A binder for this site has to cover nonpolar patches while accommodating the charged side chains that lie among them, with aspartates and arginines close together. The target is a CBS domain-containing protein from Bacillaceae, and the starting design is a helical minibinder of 71 residues.

Target sequence: MKTIEQVMTPDVTSCKLDDTLIDVAKQMRTHDIGSIPVCQQDQHLVGMITDRDLAVRGYGMDKPGTTKVKEVMTDHLVSAEPSMSVQEASELMAEHQIRRLPIVQNNKLVGIVALGDLALEDQSNLAAGHALEEISEPRELH

Starting binder: SMIKWLLDLYGEFIEVLQSLKRRGYGEDSEEVQFIKFLMRDVDEDLELVRKALGDKDEEVKKTIEEYRKYI

Here is the predicted structure of the unmutated complex.
């Protein structure tokens, strides 16, 4: 059984609440990532700003590039600890409809897991998660 | 399902792209290019997830092919 610690990306770039959409868009392109954790001092995770936030809640609502991260970021924060299994992480990400899962230990951001990484590591875990969604009513969460 | 959710997201990015074009953003604008970057990223996730789940749904495949035309 693989854990998140074994598959996560540990050197995670974060942004701040007062950074702008332009700053974050450039970071996403530079690092080839679709989500950036939002942290306060000491890597204290307070949110995530995602590609959907920028596209739909930012540019899609005609907001200027100087708009602050805190105005468009996802306010329903979902995170996990490094000891969570890959299967549990896949299920959590499907349940909450997220493509990036921030990893927190001792109240500090320590890594990030992408949906694509989970797909490459263990196809049976995603199949099990998909089967659970088909048995249960789909959840429409953001 | 995860595949349906990713397809919906892809479609949302297309809607934003179309909105930017209607507002006068050109193909070379950073805004249009950024949305196209996001479309490619979700497309990659879709292909990885479909492969992992063994998805053979032809309607899903056709929808992805149609969405790719916007890139």
């Amino acid at each position: 059984m693989k854990t998140i610690e074994q598959v996560m990306t540990p050197d995670v770039t974060s942004c701040k609440l007062d950074d702008t959409l332009i700053d974050v868009a450039k970071q996403m392109r530079t690092h080839d990532i679709g989500s950036i954790p939002v942290c306060q001092q000491d890597q204290h995770l307070v949110g995530m700003i995602t590609d959907r936030d920028l596209a739909v809640r930012g540019y899609g609502m005609d907001k200027p590039g100087t708009t602050k991260v805190k105005e468009v970021m996802t306010d329903h924060l979902v995170s996990a600890e490094p000891s969570m299994s890959v299967q549990e992480a896949s299920e959590l990400m499907a349940e909450h409809q997220i493509r990036r899962l921030p990893i927190v230990q001792n109240n500090k951001l320590v890594g990030i897991v992408a949906l694509g990484d989970l797909a490459l590591e263990d196809q049976s875990n995603l199949a099990a998660g998909h089967a659970l969604e088909e048995i249960s009513e789909p959840r429409e969460l953001h | 399902s995860m595949i349906k959710w990713l397809l919906d997201l892809y479609g949302e990015f297309i809607e934003v792209l179309q909105s930017l074009k209607r507002r006068g953003y050109g193909e070379d604008s950073e805004e249009v290019q950024f949305i196209k970057f996001l479309m490619r990223d979700v497309d990659e996730d879709l292909e990885l997830v479909r492969k992992a789940l063994g998805d053979k749904d032809e309607e899903v495949k056709k929808t992805i092919e149609e969405y790719r035309k916007y890139i």

All structures and binding outcomes here are computed predictions, untested by experiment. Each trial alters the parent sequence, meaning the best binder so far, and its changes are carried forward only if the prediction improves.

## Trial 1: Gln18

Problem: Binder Gln18, in helix 1, makes no lasting target contact. Is lysine in place of Gln18 deleterious to binding?

Solution: No, it is predicted to be neutral. Lysine also stays clear of the target, which probably explains the result.

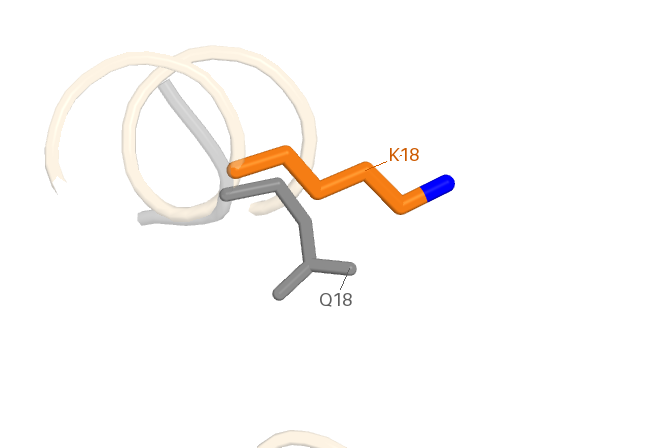
Lysine (orange) in place of Gln18 (gray), with no target residue (blue in these close-ups) near enough to draw. In every panel, a dashed line is a polar contact in that particular model; a bond that most other predictions lack is treated as absent in the text.

## Trial 2: Ser1

Problem: Ser1, at the binder's amino terminus, grazes target His130 and Glu133. Summarise the binding consequence of arginine in place of Ser1.

Solution: Reduced binding is predicted. Arginine finds no stable partner, and binder Ala52 loses target Gln123. The long side chain may fit poorly at this end.

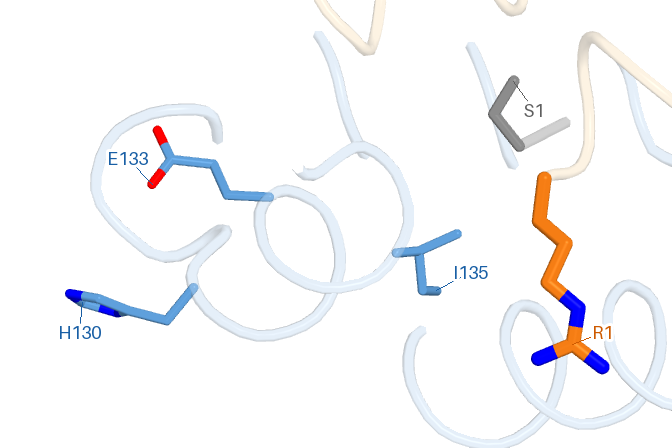
Arginine in place of Ser1, with target His130, Glu133 and Ile135.

## Trial 3: Tyr10

Problem: Binder Tyr10, in helix 1, lies outside the interface. Is phenylalanine in place of Tyr10 an upgrade or a downgrade?

Solution: Neither; the prediction is a sideways move. Phenylalanine is equally uninvolved, so the hydroxyl seems dispensable.

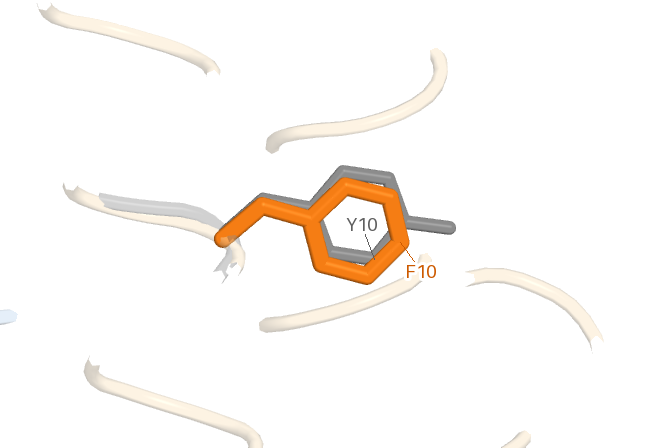
Phenylalanine in place of Tyr10, with no target residue nearby.

## Trial 4: Arg23 and Leu38

Problem: Binder Arg23, in helix 1, forms a salt bridge with target Asp62 and a hydrogen bond to the backbone of target Tyr59. Binder Leu38, in helix 2, rests against target Asp51. Evaluate the effect on affinity of alanine in place of Arg23 with asparagine in place of Leu38.

Solution: Predicted affinity decreases. Asparagine still meets Asp51, but alanine loses arginine's contacts. Those missing polar links are a plausible cause, although neither change is tested alone.

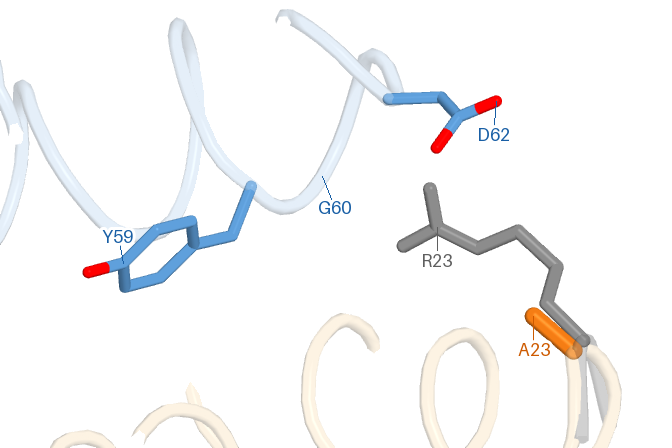
Alanine in place of Arg23, with target Tyr59, Gly60 and Asp62.

## Trial 5: Glu44

Problem: Binder Glu44, in helix 2, has no consistent target partner. Would arginine in place of Glu44 help or hurt?

Solution: Neither, really, as modelled. Arginine gains a salt bridge with target Asp32, while binder Met2 loses its backbone hydrogen bond to target Glu133 and binder Ala52 leaves target Gln123. Gain and losses may cancel.

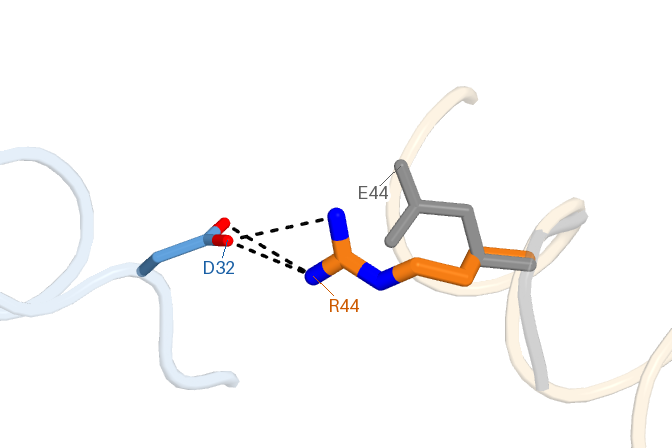
Arginine in place of Glu44, with target Asp32.

## Trial 6: Leu9

Problem: Binder Leu9, in helix 1, lies against target Arg52 and Arg99. Does glutamine in place of Leu9 improve binding?

Solution: No, it is predicted to bind worse. Glutamine only brushes target Gln97 and Arg99. Arginine has a hydrocarbon stem beneath its charged tip, and leucine probably covers such surfaces better than a polar amide does.

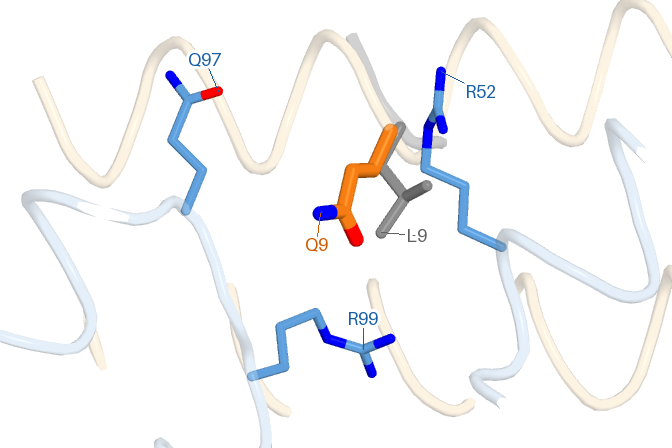
Glutamine in place of Leu9, with target Arg52, Gln97 and Arg99.

## Trial 7: Met2

Problem: Binder Met2 nestles against target Ala94, Leu115 and Leu126, and its backbone hydrogen-bonds to target Glu133. Is lysine in place of Met2 deleterious?

Solution: Yes, it is predicted to be deleterious. Lysine contacts Glu133 and leaves the nonpolar patch, probably because burying its charge there is costly.

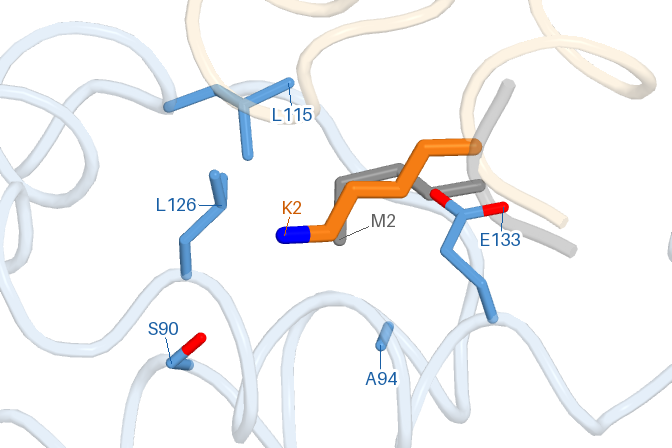
Lysine in place of Met2, with target Ala94, Leu115, Leu126 and Glu133.

## Trial 8: Glu12 and Leu48

Problem: Binder Glu12, in helix 1, pairs with target Arg52 and touches target Val56. Binder Leu48, in helix 2, meets target Gly116 and Leu120. Summarise the consequence of arginine in place of Glu12 with phenylalanine in place of Leu48.

Solution: Predicted binding is greatly reduced. The new arginine puts positive charge beside Arg52, while phenylalanine sits on target Gly116 and Ala119. Turning a salt bridge into repulsion is a likely cause, though the bulky ring may contribute.

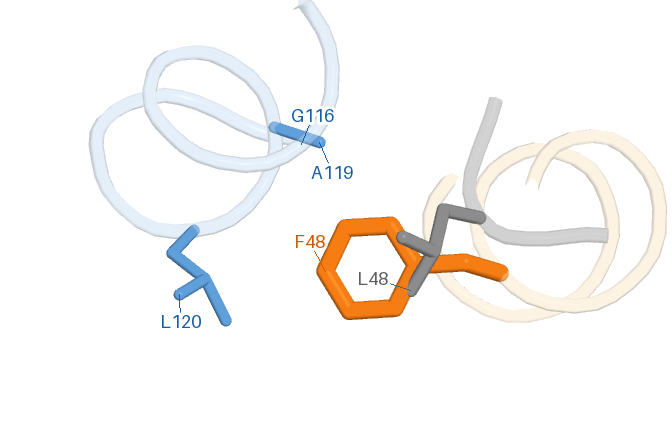
Phenylalanine in place of Leu48, with target Gly116, Ala119 and Leu120.

## Trial 9: Trp5 and Gln33

Problem: Binder Trp5, in helix 1, covers the target loop at Gln97, Ile98 and Arg99. Binder Gln33, in helix 2, skims target Arg29. Is phenylalanine in place of Trp5 with leucine in place of Gln33 an upgrade or a downgrade?

Solution: A predicted downgrade. Phenylalanine keeps Gln97 and Arg99 but misses Ile98, and leucine still only skims Arg29. A smaller ring with no hydrogen-bonding group may suit this loop less well, but the two changes cannot be separated.

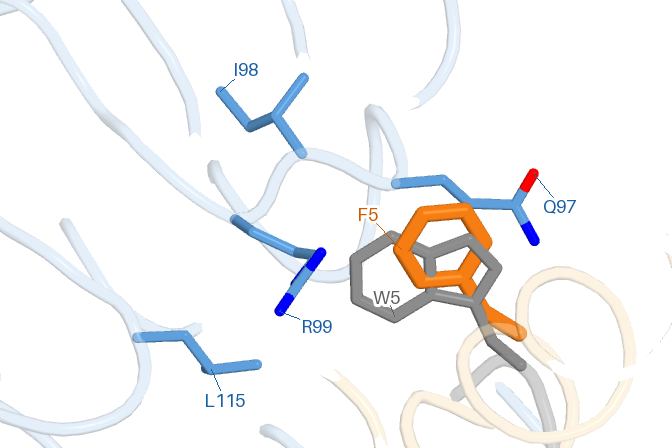
Phenylalanine in place of Trp5, with target Gln97, Ile98, Arg99 and Leu115.

## Trial 10: Ser1 and Ala52

Problem: Binder Ser1 lightly touches target His130 and Glu133. Binder Ala52, in helix 2, fits against target Ala119, Gln123 and Leu126. Evaluate arginine in place of Ser1 with tyrosine in place of Ala52.

Solution: Predicted affinity decreases sharply. Arginine grazes target Gln97, Glu134 and Ile135, and tyrosine retains only Ala119. Arginine alone does less harm in trial 2, suggesting that tyrosine adds a penalty, perhaps through crowding.

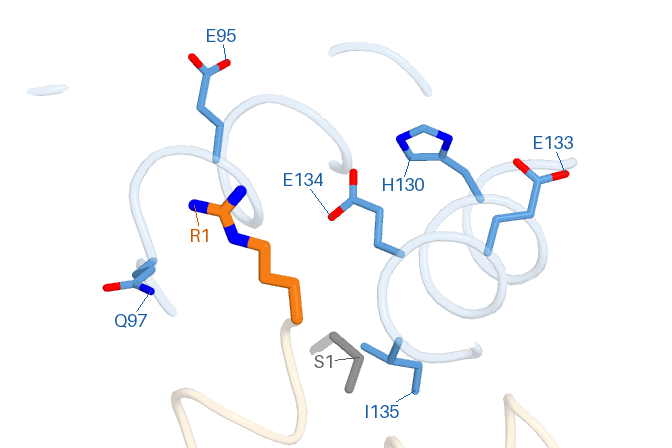
Arginine in place of Ser1, with target Gln97, His130, Glu133, Glu134 and Ile135.

## Trial 11: Asp41

Problem: Binder Asp41, in helix 2, forms salt bridges with target Arg99 and Arg100, plus a backbone hydrogen bond to Arg99. It also lies near target Asp32 and Asp51. Would leucine in place of Asp41 help or hurt?

Solution: It is predicted to help, and this variant becomes the parent sequence. Leucine settles against target Asp32 and Ile33, while binder Asp45 and Leu48 gain contact with target Leu115. Relief of acidic repulsion, together with new packing, apparently outweighs the lost salt bridges.

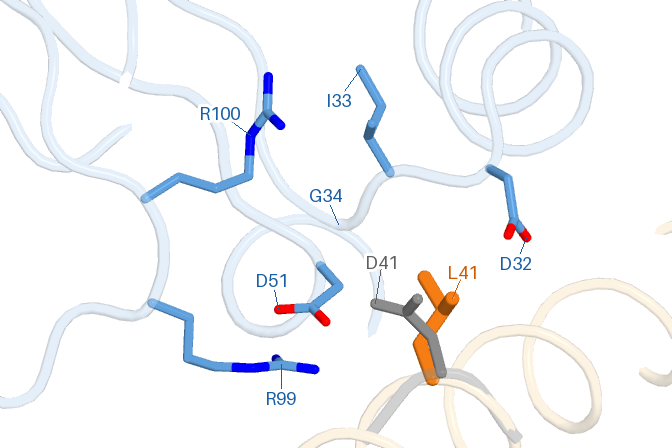
Leucine in place of Asp41, with target Asp32, Ile33, Asp51, Arg99 and Arg100.

## Trial 12: Lys62

Problem: Binder Lys62 sits in helix 3, away from the target. Does arginine in place of Lys62 improve binding?

Solution: No, predicted binding stays about the same. Arginine keeps the charge and makes no contact either, so the interface is presumably unaffected.

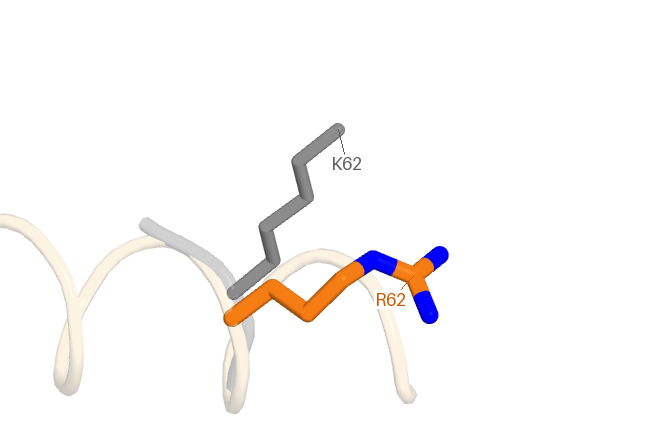
Arginine in place of Lys62, with no target residue close enough to show.

## Trial 13: Glu44

Problem: In the parent sequence carrying Leu41, binder Glu44 lies near the like charge of target Asp32. Is arginine in place of Glu44 deleterious here?

Solution: No, the prediction is neutral. Arginine forms a salt bridge with Asp32 and a hydrogen bond to its backbone. These attractive contacts do not explain the lack of gain, though exposed ion pairs often contribute little in water.

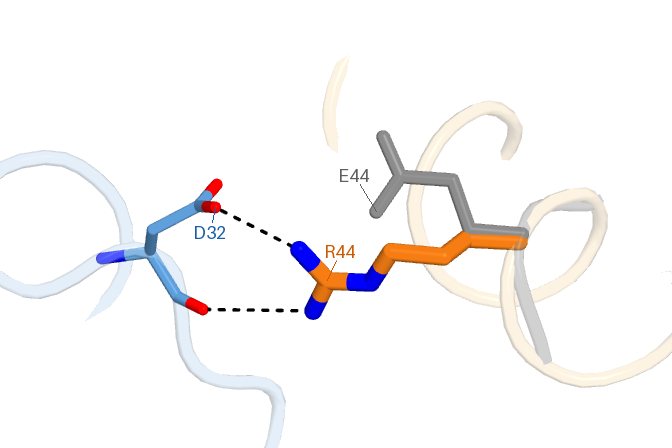
Arginine in place of Glu44, beside target Asp32.

## Trial 14: Lys21

Problem: Binder Lys21, in helix 1, has no regular target contact. Summarise the consequence of arginine in place of Lys21.

Solution: Predicted binding is essentially unaltered. Arginine finds no partner, and binder Leu48 parts from target Ala119 at little apparent cost.

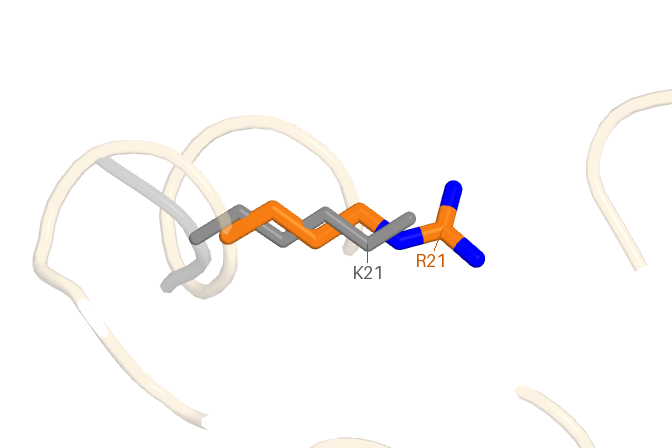
Arginine in place of Lys21, with no target residue in range.

## Trial 15: Glu31

Problem: Binder Glu31, early in helix 2, leans on target Tyr59. Is proline in place of Glu31 an upgrade or a downgrade?

Solution: Neither; a sideways move is computed. Proline keeps the contact, and binder Glu30 gains a hydrogen bond to Tyr59. Proline is often tolerated near the start of a helix, which may apply here.

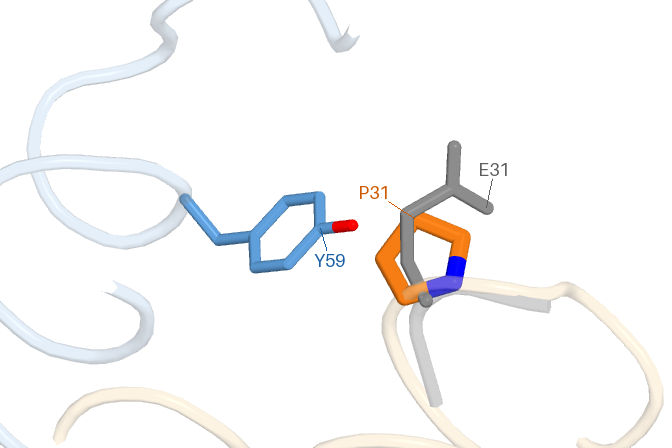
Proline in place of Glu31, with target Tyr59.

## Trial 16: Ile14 and Leu38

Problem: Binder Ile14, in helix 1, does not engage the target, while binder Leu38 abuts target Asp51. Evaluate valine in place of Ile14 with alanine in place of Leu38.

Solution: Predicted affinity increases, and both changes join Leu41 in the parent sequence. Valine stays off the interface, alanine still touches Asp51, and binder Phe34 now reaches Asp51 too. A smaller residue may ease the fit around that aspartate. However, Phe34 gains the same contact in the unfavorable trial 4, and valine could act within the binder, so the credit remains unassigned.

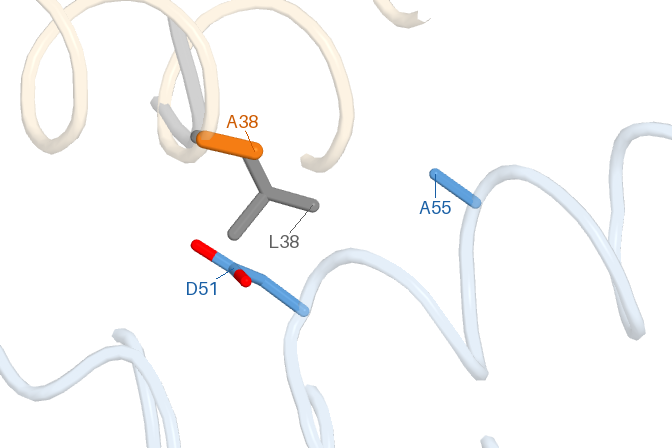
Alanine in place of Leu38, with target Asp51 and Ala55.

## Trial 17: Glu30

Problem: Binder Glu30, in helix 2, forms a salt bridge with target Arg29. Would aspartate in place of Glu30 help or hurt?

Solution: Neither, really, in the prediction. The shorter acid hardly reaches Arg29, suggesting that this bridge contributes little.

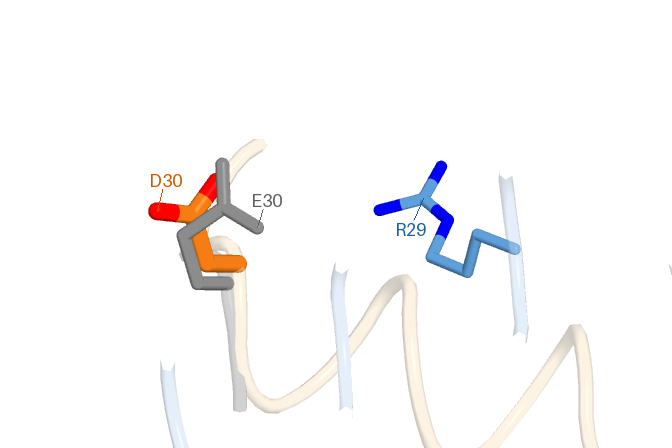
Aspartate in place of Glu30, with target Arg29.

## Trial 18: Trp5 and Glu31

Problem: Binder Trp5 spans target Gln97, Ile98 and Arg99, and binder Glu31 touches target Tyr59. Does histidine in place of Trp5 with alanine in place of Glu31 improve binding?

Solution: No, modelled binding stays about the same. Histidine contacts only Gln97 but hydrogen-bonds to its backbone, and alanine retains Tyr59. That bond, unavailable to phenylalanine in trial 9, may compensate for the smaller ring.

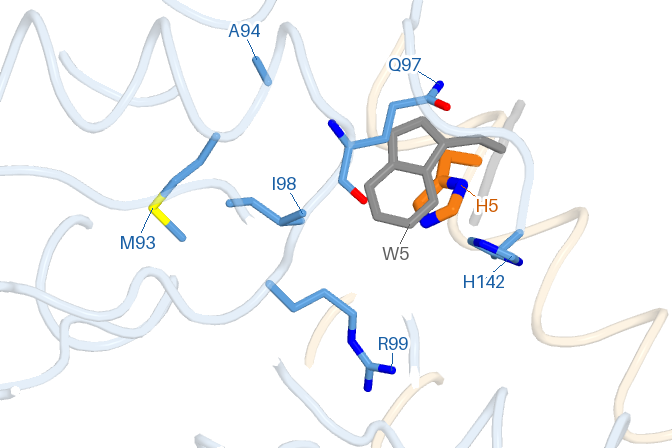
Histidine in place of Trp5, with target Ala94, Gln97, Ile98 and Arg99.

## Trial 19: Phe34 and Phe37

Problem: In helix 2, binder Phe34 contacts target Ala25, Met28, Arg29, Asp51, Leu54 and Tyr59, while binder Phe37 meets target Met28, Arg29 and Asp32. Is methionine in place of Phe34 with leucine in place of Phe37 deleterious?

Solution: No, the pair is predicted to be neutral. Methionine gives up only Asp51, and leucine only Asp32. This patch seems to accept nonpolar bulk with or without aromatic rings.

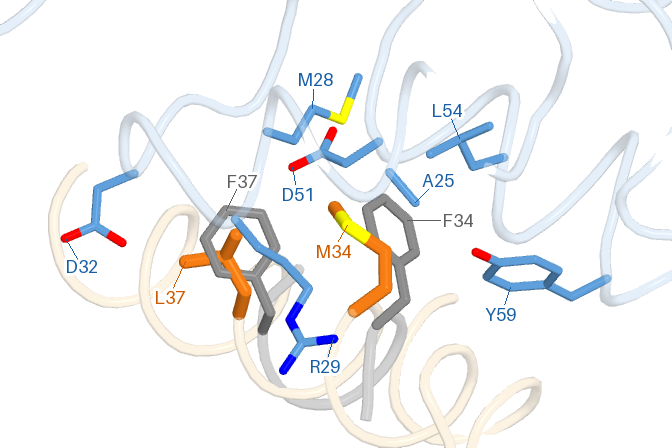
Methionine in place of Phe34 and leucine in place of Phe37, with target Ala25, Met28, Arg29, Asp32, Asp51, Leu54 and Tyr59.

## What the predictions favor

The best design comes from trial 16 and carries valine in place of Ile14, alanine in place of Leu38 and leucine in place of Asp41. Its interface is confidently modelled and predicted to be far better than that of the starting binder.

Final binder: SMIKWLLDLYGEFVEVLQSLKRRGYGEDSEEVQFIKFAMRLVDEDLELVRKALGDKDEEVKKTIEEYRKYI

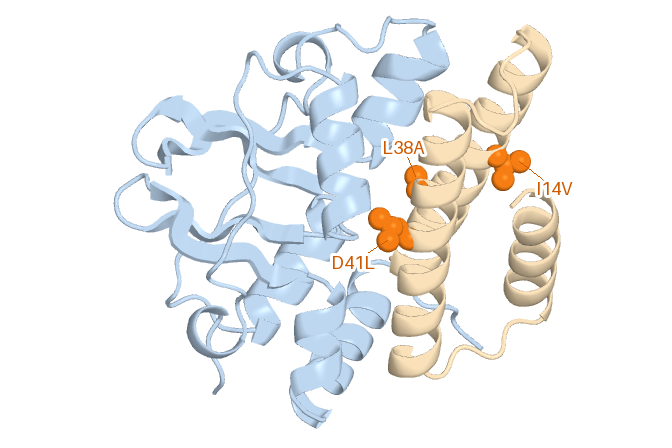
The final complex, with the target pale blue, the binder pale orange and side chains that differ from the start as orange spheres.

Binder helices 1 and 2 carry the interface. In helix 1, the predictions favor nonpolar Met2 against target Ala94 and Leu115, and Leu9 against target Arg52 and Arg99. Binder position 5 appears to suit a ring that either covers the target's Gln97 loop or hydrogen-bonds to it. Paired changes also support keeping binder Glu12 opposite target Arg52 and binder Arg23 opposite target Asp62.

In helix 2, the predictions favor leucine over aspartate at position 41, beside target Asp32 and Ile33. Sizeable nonpolar residues at binder positions 34 and 37 cover the patch around target Met28, and binder Asp45, never varied, pairs with target Arg99. Small residues look suitable at binder positions 38 and 52, although neither position is changed alone.

The predictions argue against arginine at binder position 1, against charged or polar replacements at 2 and 9, and probably against positive charge at 12 or bulk at 52. Conservative changes away from the interface and an extra salt bridge from position 44 bring no predicted gain. At this site, a charge is best judged by all of its neighbors, including those that repel it.